The target is an HTH La-type RNA-binding domain-containing protein from Brassica.

Target sequence: MTVSDFSDIPHLRRLALVSDLSSRIVSQIEYYFSDENLVSDDYLKSLMDNQGWVDVFFIAEFRRIKALTDDIDLILRSMGSSTTVEVQVLRLRKRHGWERWILP

Starting nanobody binder, numbered sequentially along the chain: QVKLQESGGGLVQPGESLTLSCAVSVRDFSDFIFGWYRQAPGKQREMVASIGRRGRTYYLDSVKGRFTVSRDNTKNTVKLQMNSLKPEDTAIYYCNALDYVGGQNEDYWGQGTQVTVSS

Backbone model:
Amino acid sequence: MTVSDFSDIPHLRRLALVSDLSSRIVSQIEYYFSDENLVSDDYLKSLMDNQGWVDVFFIAEFRRIKALTDDIDLILRSMGSSTTVEVQVLRLRKRHGWERWILP
Amino acid sequence: QVKLQESGGGLVQPGESLTLSCAVSVRDFSDFIFGWYRQAPGKQREMVASIGRRGRTYYLDSVKGRFTVSRDNTKNTVKLQMNSLKPEDTAIYYCNALDYVGGQNEDYWGQGTQVTVSS
């Protein structure tokens, strides 16, 4: 008998799947708001308000996010752990240096 | 592969309306984000409106309340209803189809349709 016998409990397996999904959501959205992406991403920059905020509903429309989840609350909860993207109600912003990316 | 053809442009007087239409020839129409852009002589092209896969819309502040973007996933068309037109709206209007993946986005453009609002 191994420790893996306890890992077959359906609840624990579901928790592991959700944690992996959340990590994928965070990684993808952190890339969108990275300097590496923003230098060439005119569409995302066009969606920013004058304080750099983007409605999560636009981000949920992105193909790679839609492939992960349709759940807006999961996206927002997952992003709470990000050190590079911040959440305010239903909006997301690059945490540091967002001012650089605001279109005139 | 992906072809976009705009129509509906023309010459109108201030306060009048126009409907622009974009016929999109593509296999996976529902996977695209669509946008309307405009470019006036001597100015940079700017996004006027955008509509996502589920119908979420974005509008440039100067057209909000006057313009409405829509998509018909069964007829593969995107439309821009332009009401209360002003001379400042004079431009070539372009339909854009975007498969958004981040910095390596692939997008496609139509040839444009002229909208002229007399002064």

The structures and binding effects described here are plausible estimates from a structure prediction model, and none has been measured.

## Mutant 1: positions 98 and 100

Per the model, p.Leu98Trp together with p.Tyr100Lys probably lowers affinity for the target sharply. In the starting binder's CDR3, Leu98 rests against target Tyr43, while Tyr100 sits among target Tyr32, Asp41, Tyr43 and Phe62 and hydrogen-bonds to Asp41. The mutant has no reliable bound arrangement. Lysine may fit this largely aromatic pocket poorly, or tryptophan may crowd Tyr43; the pair cannot tell us which. The starting design remains the current lead.

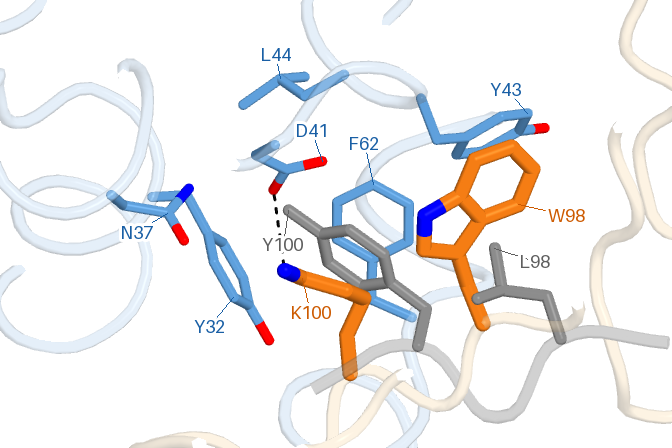
Binder p.Tyr100Lys and p.Leu98Trp near target Tyr32, Asp41, Tyr43 and Phe62, with old side chains gray, new ones orange and target residues blue. Throughout, dashed lines are the polar contacts of just the one model drawn; a bond that most other predictions lack is treated as absent in the text.

## Mutant 2: position 56

For the p.Arg56Tyr variant, the predicted verdict is an improved binder. Arg56, in CDR2, lies against target Phe57, Phe58 and Glu61. Tyrosine keeps the phenylalanine contacts and adds a hydrogen bond to target Asp55. Elsewhere, binder Arg54 gains a salt bridge to target Glu61, and binder Val101 eases off target Arg64. An aromatic ring plausibly suits the phenylalanine patch better than a flexible, charged chain. This mutant becomes the current lead.

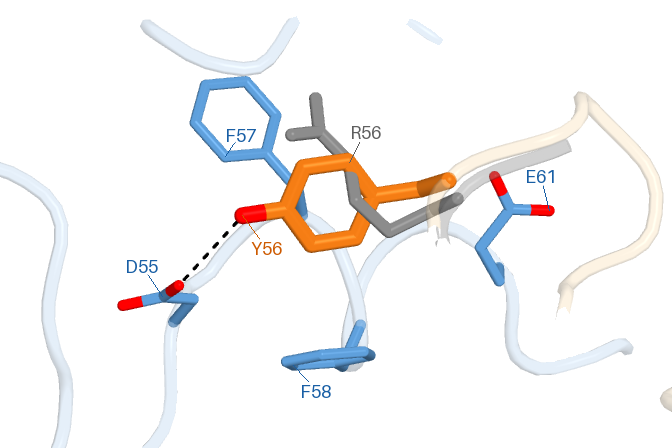
Binder p.Arg56Tyr beside target Asp55, Phe57, Phe58 and Glu61.

## Mutant 3: position 99

Relative to the current lead, p.Asp99Leu is predicted to make the interaction much weaker. Asp99, in CDR3, forms a salt bridge with target Arg63. Leucine has no charge to offer the arginine, and the model can no longer place the binder with confidence. The ion pair may therefore help anchor the loop. Asp99 stays.

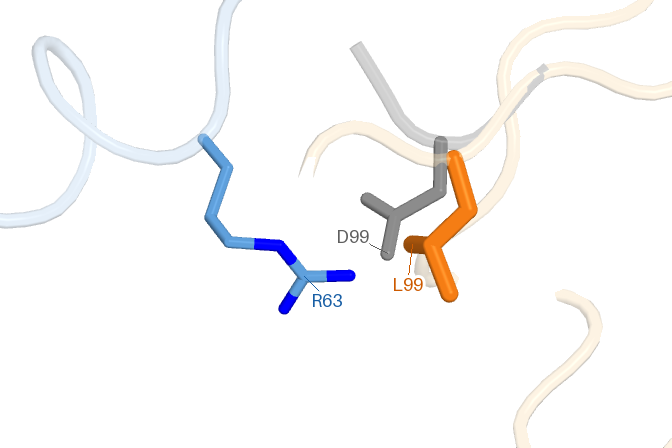
Binder p.Asp99Leu near target Arg63, with the mutant overlaid on the earlier design's pose.

## Mutant 4: position 52

The replacement p.Gly52Tyr is a predicted loss for binding. Gly52, in CDR2, only grazes target Glu61. Tyrosine reaches target Tyr43, Phe58, Glu61 and Phe62 and hydrogen-bonds to Tyr43. However, binder Ile33 and Ser50 stop packing against Tyr43, and binder Arg54 loses its hydrogen bond to the backbone of target Ala60. The ring seems to make its contacts at its neighbours' expense, so glycine is retained.

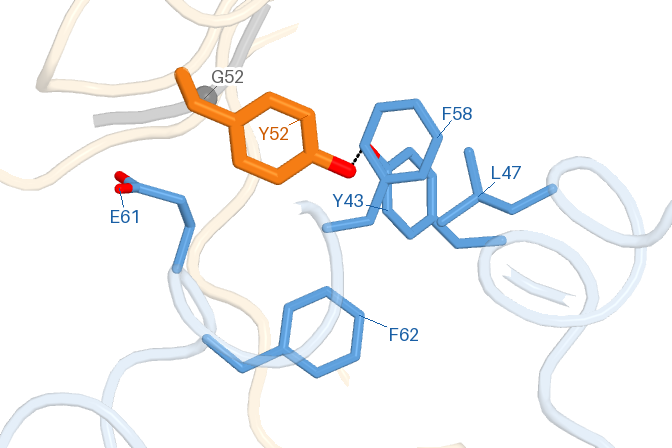
Binder p.Gly52Tyr among target Tyr43, Phe58, Glu61 and Phe62.

## Mutant 5: positions 98 and 101

According to the model, combining p.Leu98Phe and p.Val101Ile probably reduces affinity greatly. In CDR3, Phe98 contacts target Tyr43 as leucine does, and Ile101, like valine, only brushes target Tyr32 and Arg64. The clearer change is in CDR1, where binder Ile33 loses its packing against target Tyr43 and Phe62. A bulkier residue 98 might disturb that cluster, but neither replacement is tested alone. Both are dropped.

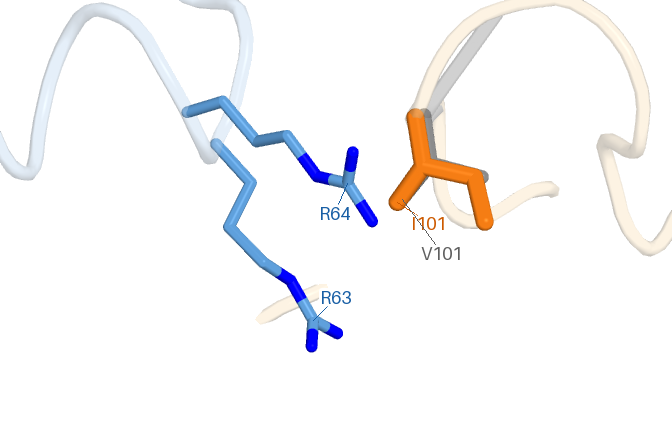
Binder p.Val101Ile near target Arg63 and Arg64.

## Mutant 6: position 56

The p.Tyr56Trp variant is assessed by the model as a roughly equivalent binder. Tryptophan still covers target Phe57 and Phe58, giving up the hydrogen bond to target Asp55 and gaining contact with target Glu61. This suggests that an aromatic face matters more here than the tyrosine hydroxyl. The current lead keeps Tyr56.

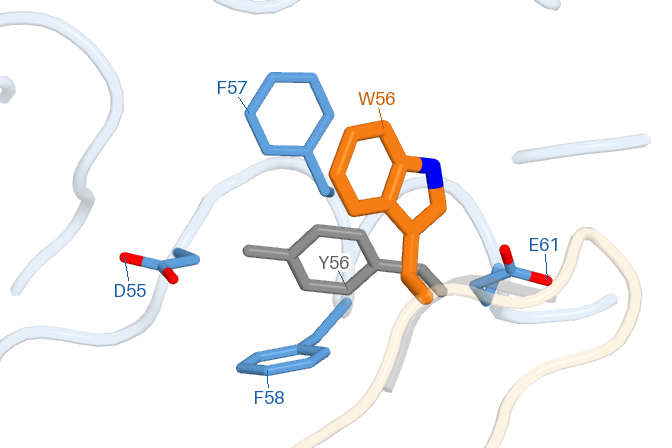
Binder p.Tyr56Trp beside target Asp55, Phe57, Phe58 and Glu61.

## Mutant 7: position 99

Compared with the current lead, p.Asp99Gln makes the modelled interaction far weaker. The salt bridge to target Arg63 disappears, glutamine finds no consistent partner, and the binder docks differently. Glutamine is polar but neutral, so alongside the leucine result this points to a need for the negative charge, and perhaps for aspartate's short reach. Asp99 stays.

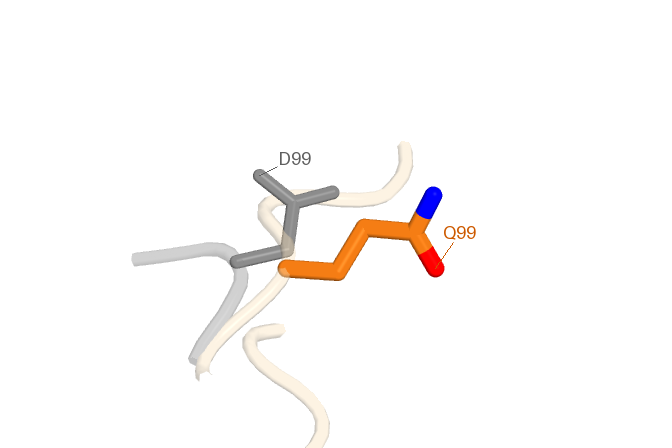
Binder p.Asp99Gln, with the old binder overlaid on the new pose and no target residue close enough to draw.

## Mutant 8: positions 57 and 100

Together, p.Thr57Ala and p.Tyr100His are a computed gain for binding. Residue 57, in CDR2, hardly reaches target Phe58 in either form. His100 preserves tyrosine's packing with target Tyr32, Asp41, Tyr43 and Phe62 and the hydrogen bond to Asp41, and adds a backbone-to-backbone hydrogen bond with target Arg63.

Nearby, binder Val101 now packs against Arg63, and backbone hydrogen bonds link Val101 to target Arg64 and binder Gly103 to target Tyr31. Binder Tyr56 loses its bond to target Asp55. The smaller ring may let CDR3 settle closer, though the credit cannot be divided between the replacements. Both enter the current lead.

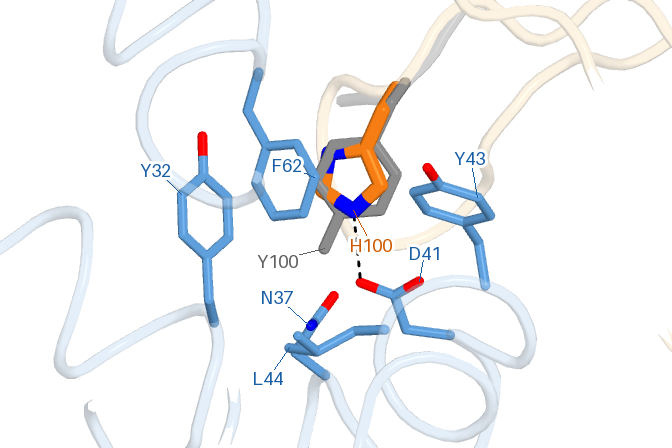
Binder p.Tyr100His among target Tyr32, Asp41, Tyr43 and Phe62.

## Mutant 9: position 53

Per the model, p.Arg53Ser probably boosts affinity. Arg53, in CDR2, lies against target Lys66, bringing positive charges together. Serine keeps the backbone hydrogen bond to target Glu61 and hydrogen-bonds to Lys66, so relief of repulsion is a likely explanation.

Binder Ser30 and Arg54 also gain contact with Lys66, and binder Asp31 with target Arg63. The mutant comes out ahead despite losing Arg54's salt bridge to Glu61, His100's backbone bond to Arg63 and Val101's packing there. It becomes the current lead.

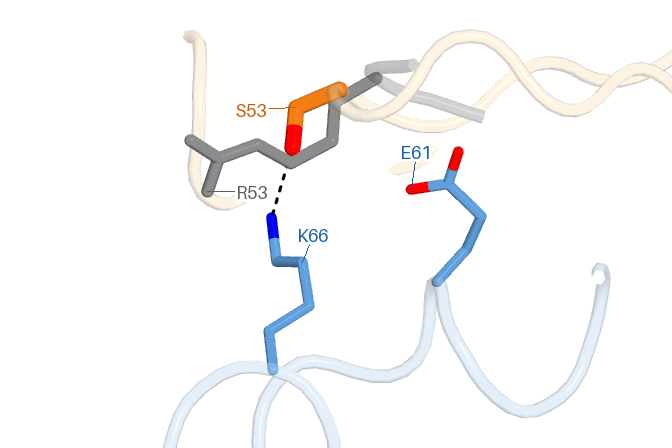
Binder p.Arg53Ser beside target Glu61 and Lys66.

## Mutant 10: position 101

For the p.Val101Phe variant, the computed verdict is an essentially equivalent binder. In the current lead, Val101 only skims target Tyr32, Arg63 and Arg64. Phenylalanine packs against Arg63 and makes a backbone hydrogen bond to Arg64, while binder Asp31 gains a salt bridge to Arg63. These contacts bring no clear benefit, perhaps because they lie at the edge of the interface. Valine is retained.

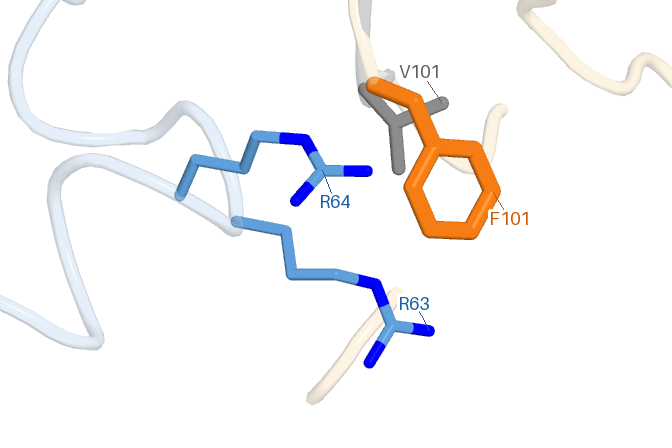
Binder p.Val101Phe beside target Arg63 and Arg64.

## Mutant 11: positions 33 and 50

Against the current lead, p.Ile33His with p.Ser50Ile is expected to weaken the interaction. His33, in CDR1, keeps isoleucine's contacts with target Tyr43, Glu61 and Phe62 and adds hydrogen bonds to Tyr43 and the Glu61 backbone. Ile50, in CDR2, packs against Tyr43 and target Phe58 but lacks serine's hydrogen bond to Tyr43.

Binder Met47, in the framework, loses contact with target Tyr43 and Ser46, and binder Ser53 loses its bond to target Lys66. New salt bridges from binder Asp28 and Asp31 do not compensate. Either replacement could be upsetting the fit around Tyr43, and neither is kept.

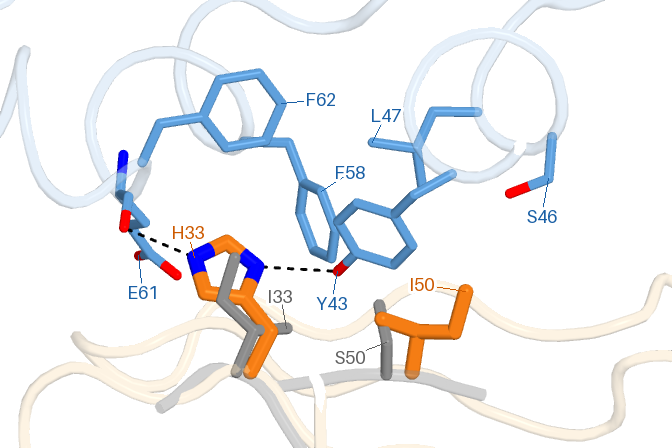
Binder p.Ile33His and p.Ser50Ile around target Tyr43, Phe58, Glu61 and Phe62.

## Mutant 12: positions 57 and 102

The pair p.Ala57Met and p.Gly102Val is a modelled loss for binding. Met57 remains as marginal to target Phe58 as alanine. In CDR3, Val102 turns glycine's glancing contacts into packing against target Gln28, Tyr31, Tyr32 and Arg64. Yet binder His100 comes away from target Tyr43, binder Gly103 loses its backbone bond to target Asn37, and binder Ile33 leaves target Glu61. Valine may displace the loop, although methionine's part is unresolved. The current lead is unchanged.

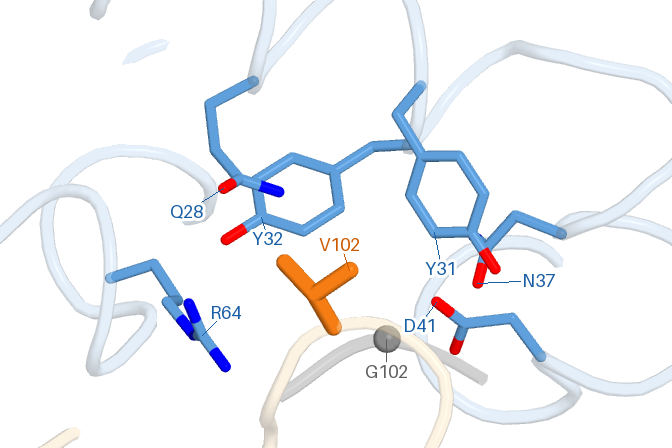
Binder p.Gly102Val near target Gln28, Tyr31, Tyr32 and Arg64.

## Mutant 13: position 102

By the model's estimate, p.Gly102Phe probably lowers affinity. Phenylalanine packs against target Gln28, Tyr31 and Arg64, but again binder His100 loses target Tyr43 and binder Gly103 loses target Asn37. Seeing the same losses with a single replacement supports the idea that CDR3 needs glycine's small size or flexible backbone here. Gly102 stays.

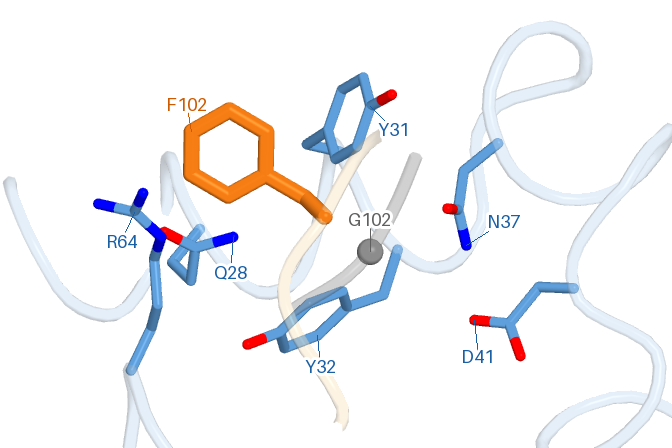
Binder p.Gly102Phe near target Gln28, Tyr31, Asn37 and Arg64.

## Mutant 14: positions 31 and 53

For the variant carrying p.Asp31Gly and p.Ser53Arg, the prediction is an impaired binder. Gly31, in CDR1, gives up most of aspartate's contact with target Arg63. Arg53 returns a positive charge beside target Lys66 in place of serine's hydrogen bond, and binder Ser30 and Arg54 lose their hold on that lysine, although CDR3 regains contacts with Arg63. This largely reverses mutant 9, making arginine a reasonable suspect, while the cost of glycine is unknown. Neither is kept.

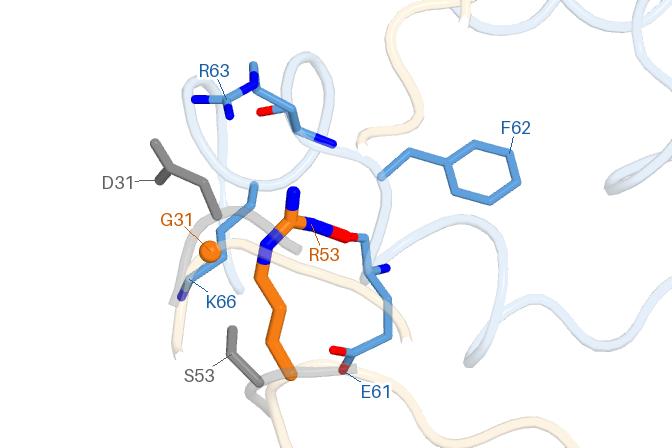
Binder p.Ser53Arg and p.Asp31Gly near target Glu61, Arg63 and Lys66.

## Mutant 15: position 58

Relative to the current lead, p.Tyr58Arg makes the predicted interaction weaker. Binder Tyr58, in CDR2, rests on target Leu47 and Phe58. Arginine keeps those contacts and hydrogen-bonds to target Ser46, but binder Met47 loses target Tyr43 and Ser46, and binder Ile33 loses target Glu61. Binder Asp28 and Asp31 again form salt bridges without rescuing the result. A ring probably suits this hydrophobic patch better than a charged chain, and tyrosine stays.

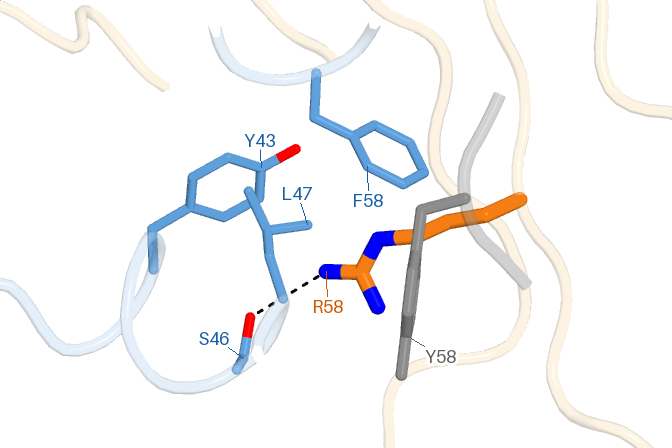
Binder p.Tyr58Arg beside target Tyr43, Ser46, Leu47 and Phe58.

## Mutant 16: position 100

The replacement p.His100Leu is a large predicted loss for binding. His100 fills the pocket of target Tyr32, Asp41, Tyr43 and Phe62, whereas with leucine the model finds no dependable complex. Leucine is neither aromatic nor able to hydrogen-bond to Asp41 through its side chain. Histidine and tyrosine offer both features, suggesting that hydrophobic bulk alone is not enough. His100 stays.

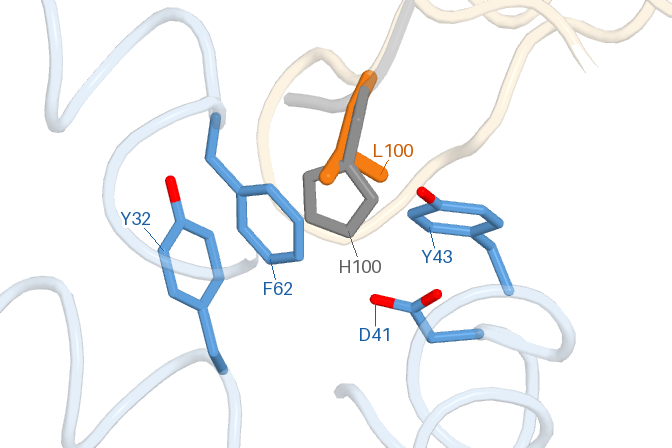
Binder p.His100Leu among target Tyr32, Asp41, Tyr43 and Phe62.

## Mutant 17: position 54

Per the model, p.Arg54Tyr probably leaves affinity about the same. Arg54, in CDR2, hydrogen-bonds to the backbones of target Ala60, Lys66 and Thr69. Tyrosine gives up those bonds but packs against target Ala60, Glu61, Lys66 and Asp70, keeping its own backbone bond to Glu61. Packing appears able to stand in for the polar contacts here. The current lead keeps arginine.

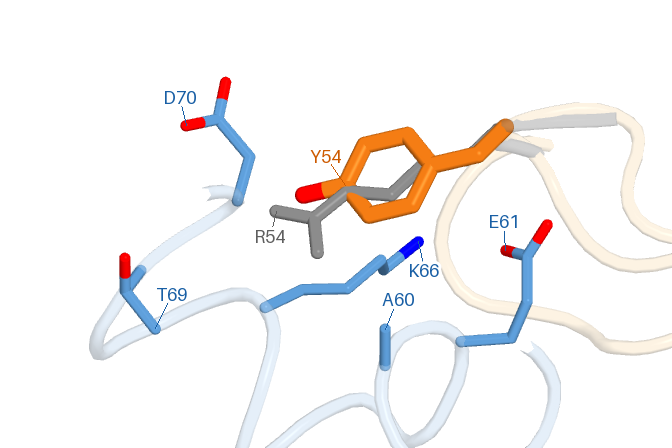
Binder p.Arg54Tyr beside target Ala60, Glu61, Lys66, Thr69 and Asp70.

## Mutant 18: position 30

For the p.Ser30Tyr variant, the modelled verdict is a comparable binder. Residue 30, in CDR1, hydrogen-bonds to target Lys66 through its backbone, which may explain why the side chain matters little. Tyrosine adds packing against Lys66, while binder Met47 loses contact with target Ser46. Serine is retained.

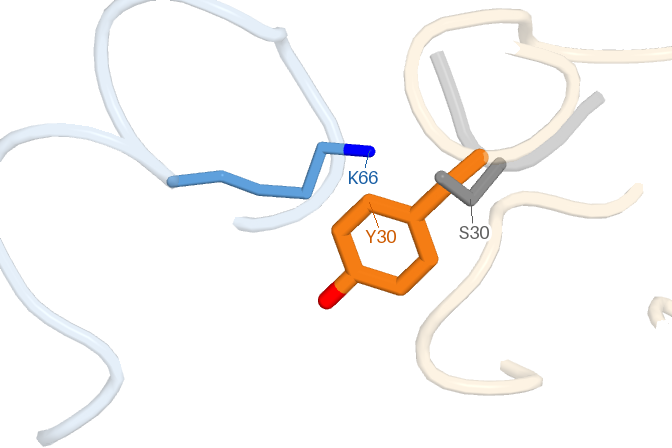
Binder p.Ser30Tyr beside target Lys66.

## The final design and what the target wants

The best design overall is mutant 9, carrying p.Arg53Ser, p.Arg56Tyr, p.Thr57Ala and p.Tyr100His. It is predicted to bind far better than the starting design, with a confidently modelled interface.

Final sequence: QVKLQESGGGLVQPGESLTLSCAVSVRDFSDFIFGWYRQAPGKQREMVASIGSRGYAYYLDSVKGRFTVSRDNTKNTVKLQMNSLKPEDTAIYYCNALDHVGGQNEDYWGQGTQVTVSS

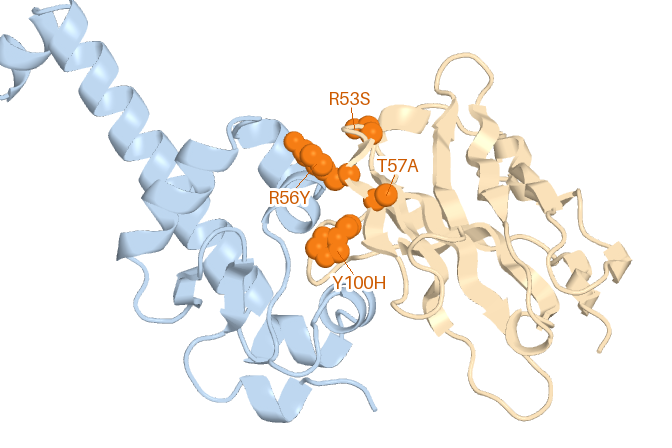
The whole final complex, with the target pale blue, the binder pale orange and side chains that differ from the start as orange spheres.

In CDR3, the predictions favor aspartate at binder position 99, paired with target Arg63, and a hydrogen-bonding aromatic residue at 100, facing target Tyr32, Asp41, Tyr43 and Phe62. In CDR2, they favor small, polar serine at 53 beside target Lys66, an aromatic ring at 56 over target Phe57, and tyrosine at 58 against target Leu47 and Phe58. They also support keeping binder Ile33, Met47, Ser50 and Leu98 around target Tyr43, though that evidence comes from paired replacements and indirect contact losses. Binder positions 30, 54 and 101 each tolerate an aromatic replacement without clear predicted gain.

The predictions argue against removing the charge at binder position 99, leucine at 100, arginine at 53, 56 or 58, and bulky replacements for the glycines at 52 and 102. Above all, they favor preserving the packing around target Tyr43, since extra contacts elsewhere repeatedly fail to make up for disturbing it.